Fitting a helical minibinder to a lipocalin domain

A phenylalanine on a loop was the landmark of this site, with hydrophobic strand residues around it and charged side chains nearby. It belonged to the target, a lipocalin/cytosolic fatty-acid binding domain-containing protein from Boreoeutheria. Every structure and binding effect described here was computed, and none was measured.

Target sequence: MKTLLLTLGLGLIAALQAQDPMALDSEEPDISGKWYIKAIVSDKGTPVRITPPMTCSVLSNRDLQVSFTRMHDGQCHEVEILLEKTSVPGEYTSFGGLSHLHVELSSVEDHRLFYCEGEFQEEKFRVAKLVSRNLEESPEALKEFKEFIWHKGLQEKDIFIPEQTGERTAPPKSSRTPSLSAT

Starting binder, 72 residues: GLSLLEQLEIAVDQLETGSARDANAVAERAIRLVYAFLDEHADDEDKNTPDHRRLRRLIRRFIHAPADIMAN

That phenylalanine was the target's Phe95, and the binder's second and third helices both lay against it. Each mutant was made from the running best, initially the starting design, and compared with it. All mutations were in the binder.

Threonine in place of Ile69 was predicted to be strongly affinity-reducing. This third-helix isoleucine had rested against the target's Phe68 and Phe95, and the mutant could not be placed reliably on the target. A smaller side chain carrying a hydroxyl probably suited those aromatic rings poorly.

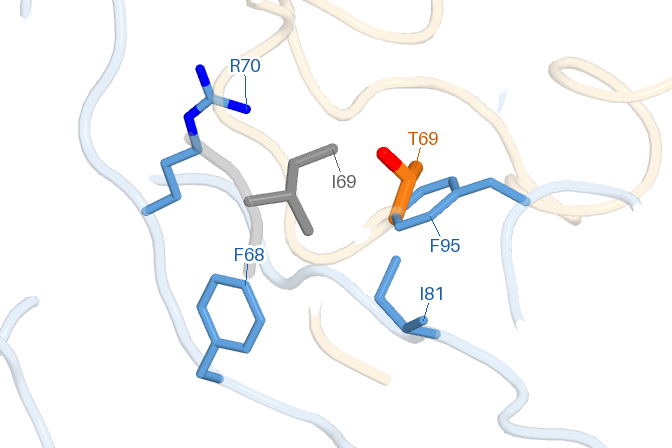
Threonine in place of Ile69, overlaid on the earlier pose near the target's Phe68 and Phe95, with the old side chain gray, the new one orange and target residues blue. Each close-up shows one of several predicted models, with close polar atoms joined by dashes; some don't hold up in repeat predictions, and the text doesn't count them.

With lysine in place of Ala71, predicted affinity went down sharply. The alanine, late in the third helix, had only grazed the target's Ile40, Val127 and Lys129. No dependable complex emerged, perhaps because a long, positive side chain was unwelcome beside hydrophobic residues and another lysine.

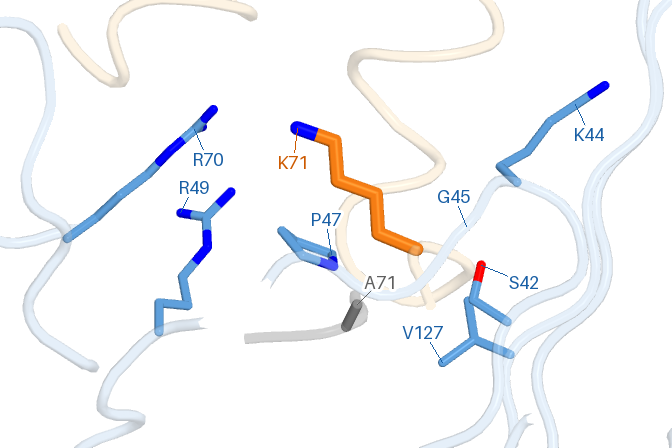
Lysine in place of Ala71, overlaid on the earlier pose near the target's Lys44, Arg70 and Val127.

The computed binding verdict on tyrosine in place of Ile10 was steady. Neither side chain at this first-helix position kept contact with the target. The binder's Asn72 gained a backbone hydrogen bond to the target's Lys129, to no evident benefit.

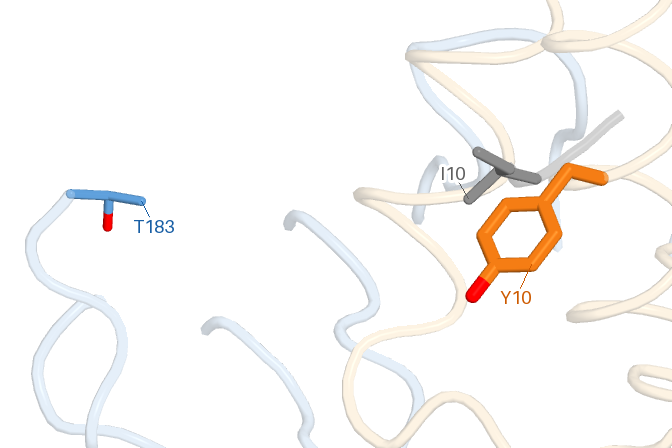
Tyrosine in place of Ile10, with the target's Thr183.

Glutamate in place of Ala23 was modelled as severely affinity-reducing. This second-helix alanine had brushed the target's Glu80 and Phe95, and the mutant's position was left uncertain. Crowding and repulsion from Glu80 were both plausible causes.

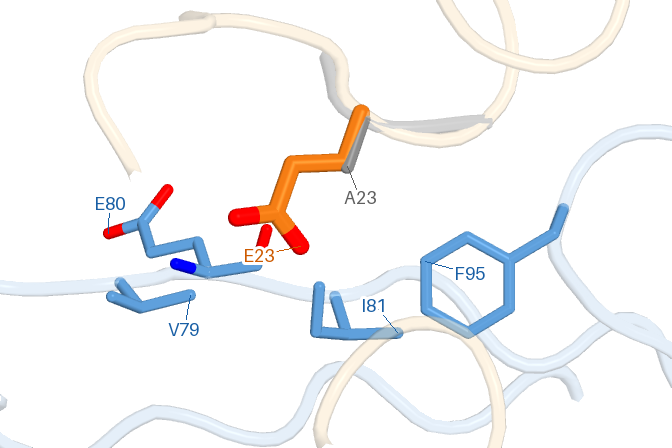
Glutamate in place of Ala23, overlaid on the earlier pose near the target's Glu80 and Phe95.

For tyrosine in place of Met70, predicted affinity fell. The third-helix methionine had lain against the target's Phe95 and Cys116, with its backbone hydrogen-bonded to Lys129. Tyrosine kept that packing, reached the target's Ile81, Ser99, Leu101 and Phe125, and hydrogen-bonded to Ser94, but lost the Lys129 bond. Despite its wider reach, the rigid ring may have fitted less comfortably than the flexible methionine.

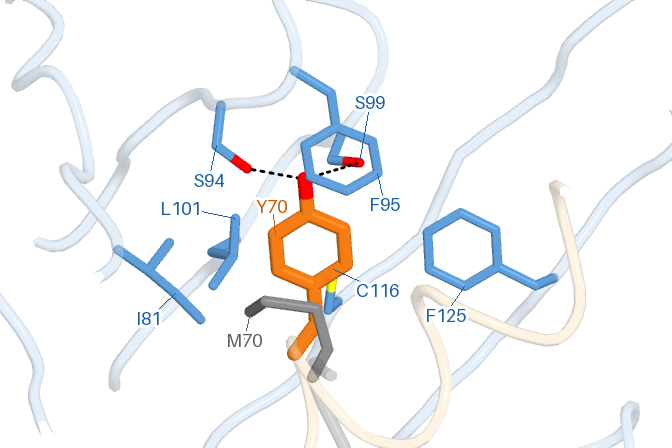
Tyrosine in place of Met70, among the target's Ile81, Ser94, Phe95, Leu101, Cys116 and Phe125.

Modelled binding held steady with lysine in place of Ser19. This loop serine had no lasting contact, whereas lysine leaned on the target's His77. Meanwhile the binder's Asn24 lost its hydrogen bond to the backbone of the target's Phe95, so gain and loss may have cancelled.

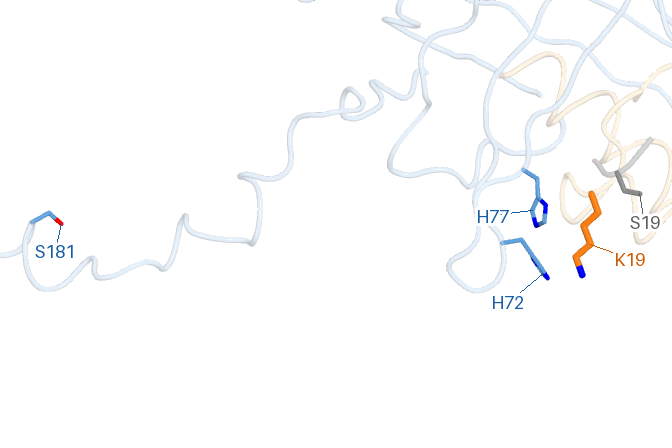
Lysine in place of Ser19, near the target's His72 and His77.

Methionine in place of Ile31 was predicted to be affinity-enhancing. From the second helix, isoleucine had touched the target's Leu98 and Phe120. Methionine kept both and extended to Gly96, while the binder's Pro66 also came against the target's Leu98. A longer, unbranched chain seemed to follow this hydrophobic surface better, and the mutant became the running best.

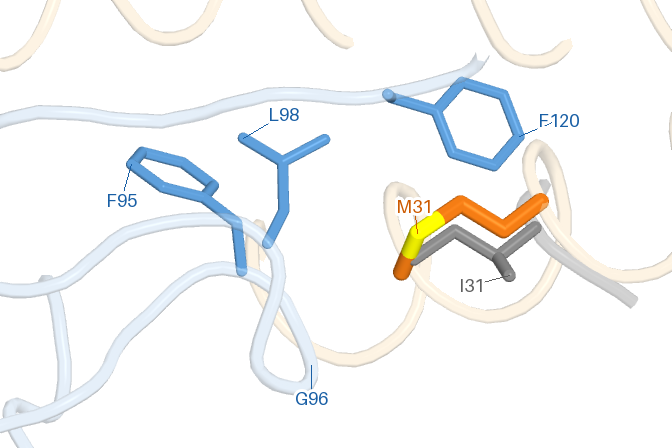
Methionine in place of Ile31, beside the target's Phe95, Gly96, Leu98 and Phe120.

Predicted affinity dropped with valine in place of Ala67. The third-helix alanine had sat against the target's Phe125, and valine added Lys44 and Val127. However, the binder's Ile59 parted from the target's Glu123, and its Pro66 from the target's Leu98. The extra bulk may have nudged the helix out of position.

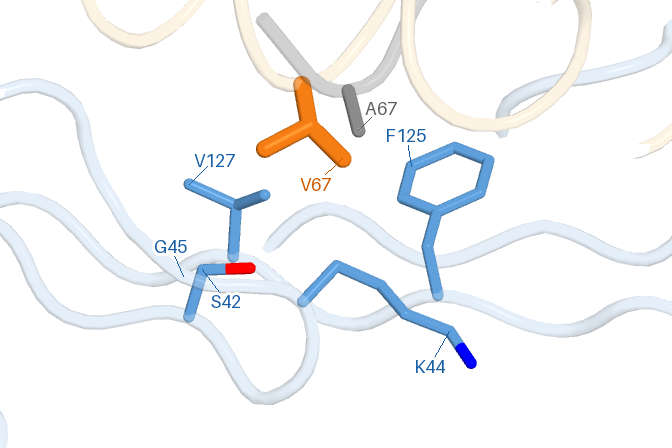
Valine in place of Ala67, near the target's Lys44, Phe125 and Val127.

The verdict on threonine in place of Ser19 was little change in computed binding. Unlike serine, threonine skimmed the target's His72 and His77. Elsewhere, the binder's Glu28 gained a hydrogen bond to the target's Gly96 backbone and Met70 met the target's Phe125, while the binder's Glu16 and Asn24 lost hydrogen bonds. Again this loop position appeared tolerant.

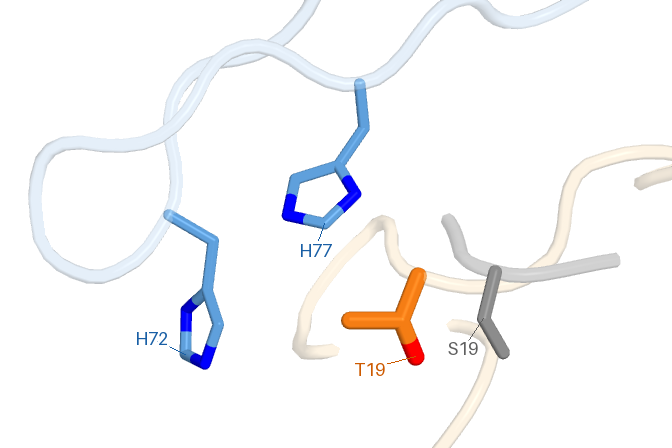
Threonine in place of Ser19, near the target's His72 and His77.

Asparagine in place of Tyr35 came out as affinity-neutral in the prediction. This second-helix position traded packing against the target's Phe120 for a hydrogen bond to Gln121, and the binder's Glu28, Met70 and Asn72 picked up contacts. An aromatic ring was apparently dispensable here.

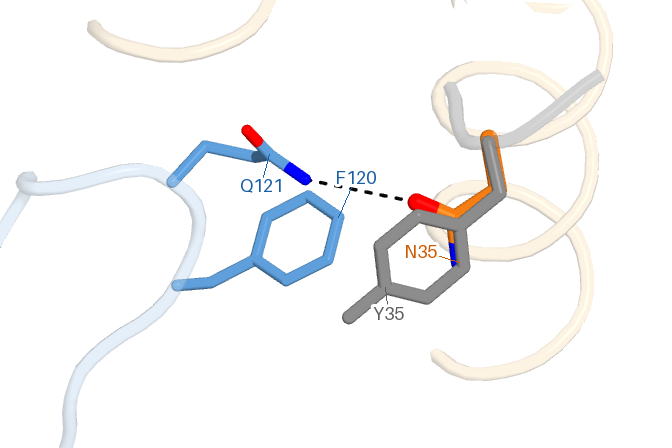
Asparagine in place of Tyr35, beside the target's Phe120 and Gln121.

With leucine in place of Phe62, predicted affinity went up. Both side chains reached from the third helix to the target's Leu98 and Phe120, but now the binder's Ile63 also met Phe120. The smaller leucine may have let the helix settle closer while staying hydrophobic. It joined Met31 in the running best.

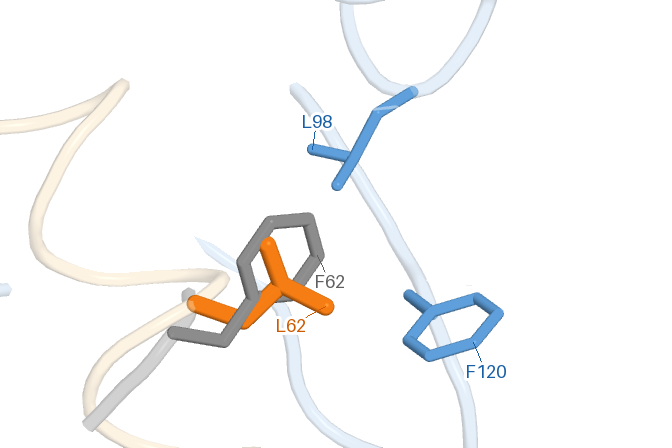
Leucine in place of Phe62, against the target's Leu98 and Phe120.

Computed binding was steady for glutamate in place of Asp43. The mutation preserved the charge at a loop position that held no contact with the target before or after.

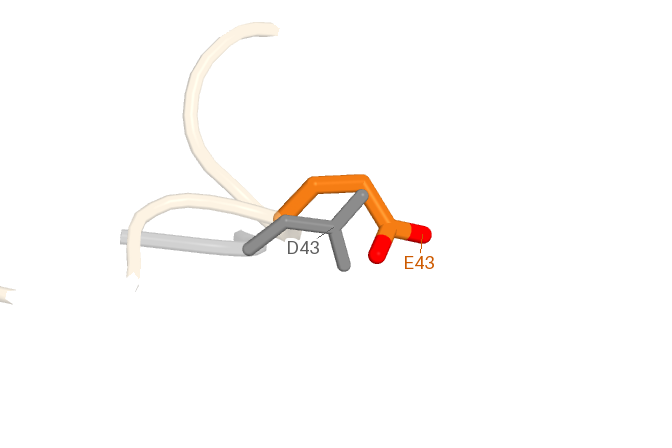
Glutamate in place of Asp43, with no target residue close enough to draw.

Threonine in place of Ile69, now on the updated running best, was again predicted to be strongly affinity-reducing. The isoleucine by then touched the target's Phe68, Arg70, Ile81 and Phe95. As before, the mutant found no trustworthy docking position, suggesting that the changes elsewhere had not eased the need for this hydrophobic side chain.

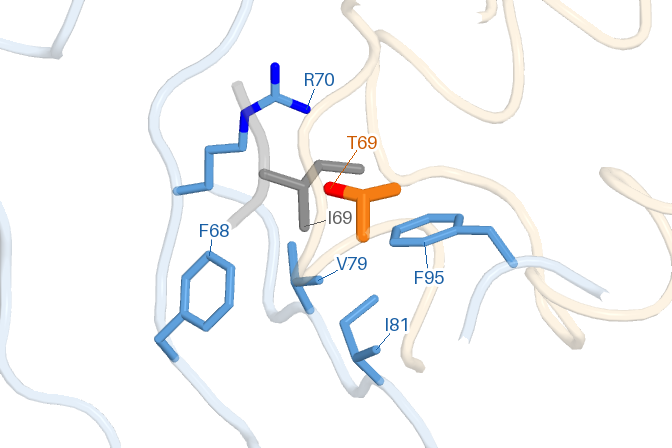
Threonine in place of Ile69, overlaid on the earlier pose near the target's Phe68, Arg70, Ile81 and Phe95.

Predicted affinity fell steeply with phenylalanine in place of Ala67. The ring kept the contact with the target's Phe125 and added Val127. The binder's Arg60 also formed a salt bridge with the target's Glu123, and Ala71 met the target's Pro47. These gains did not explain the result, but together with the valine mutant it suggested a spot with little room.

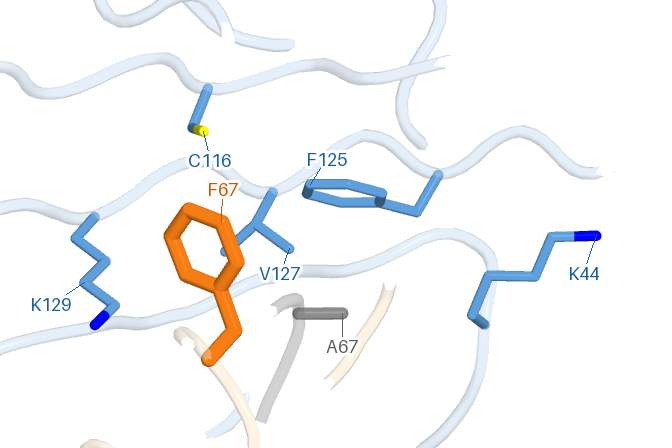
Phenylalanine in place of Ala67, near the target's Lys44, Phe125, Val127 and Lys129.

Modelled binding was much worsened by glutamine in place of Met70. The methionine's hold on the target's Phe95, Cys116 and Lys129 gave way to an unresolved binding mode. Glutamine is similar in length and flexibility, so its polar amide was the likely problem in these hydrophobic surroundings.

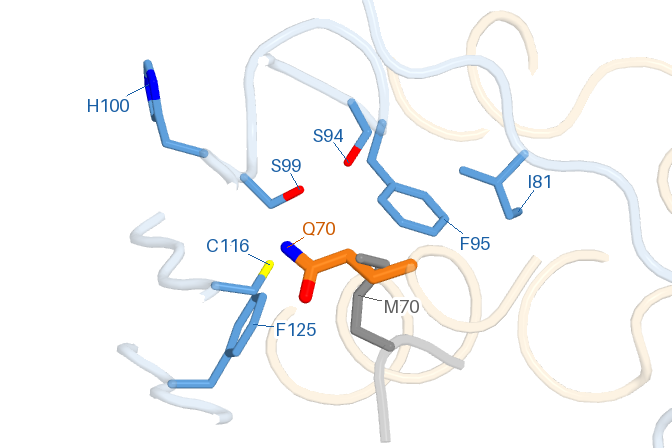
Glutamine in place of Met70, overlaid on the earlier pose near the target's Ile81, Phe95, Cys116 and Phe125.

Valine in place of Ile69 was computed to be heavily affinity-reducing. It still touched the target's Phe68, Ile81 and Phe95, losing only Arg70, a modest change for so large an effect. Valine and threonine are both shorter than isoleucine, so filling the space probably mattered here, beyond simply being nonpolar.

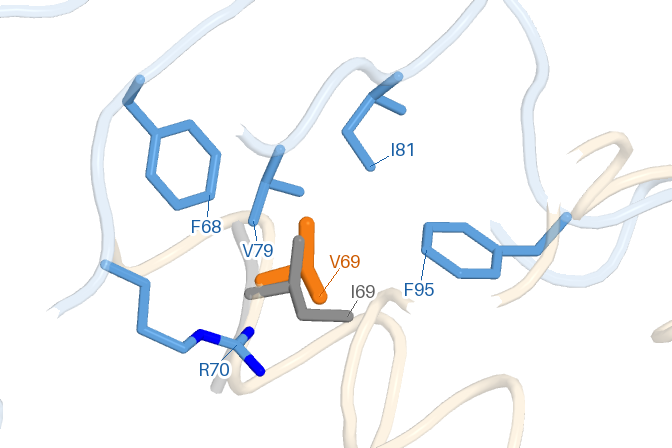
Valine in place of Ile69, near the target's Phe68, Arg70, Ile81 and Phe95.

For leucine in place of Pro66, predicted affinity rose. Proline had touched the target's Phe95, Leu98 and Phe125, and leucine kept Phe95 and Leu98. Farther off, the binder's Arg21 formed a salt bridge and a backbone hydrogen bond with the target's Glu80. The binder's Leu15 and Ala23 left Phe95, and its Glu16 lost a backbone bond to the target's Arg70. Proline cannot donate a backbone hydrogen bond, so replacing it may have regularized the third helix and let the binder reseat. This mutation was carried forward.

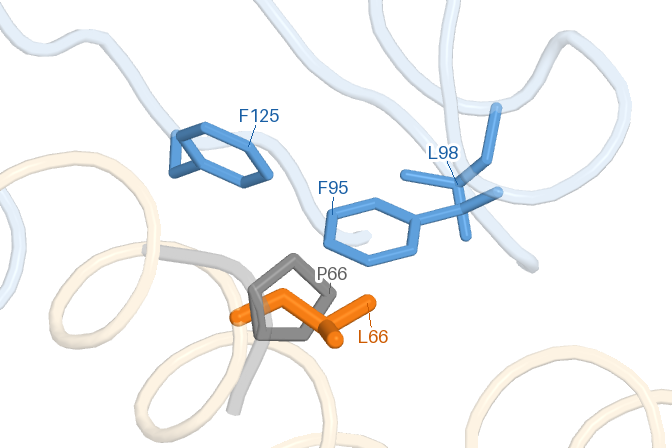
Leucine in place of Pro66, beside the target's Phe95, Leu98 and Phe125.

The best design overall thus carried Met31, Leu62 and Leu66. It was predicted to bind far better than the start, with a confidently modelled interface.

Final sequence: GLSLLEQLEIAVDQLETGSARDANAVAERAMRLVYAFLDEHADDEDKNTPDHRRLRRLIRRLIHALADIMAN

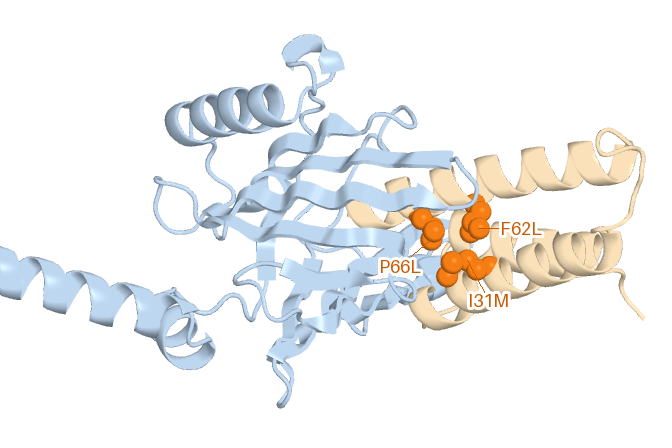
The final complex, with the target pale blue, the binder pale orange and the side chains that differ from the start as orange spheres.

The predictions favored well-fitted, nonaromatic hydrophobic side chains against the target's Phe95, Leu98 and Phe120, supplied by the binder's Met31, Leu62 and Leu66. They also favored keeping Ile69 against the target's Phe68 and Ile81, and Met70 against its Ile81, Phe95, Cys116 and Phe125. Around that core, the binder's Arg21 and Asn24 made polar contacts with the target's Glu80, Leu82 and Ser94, though neither was mutated to test its importance. Binder positions 10, 19, 35 and 43 tolerated the replacements tried.

The changes to avoid, by these predictions, were a shorter side chain at binder position 69, a polar or bulky aromatic one at 70, anything larger than alanine at 67, and long charged residues in place of Ala23 or Ala71. This target appeared to reward a close fit more than added contacts.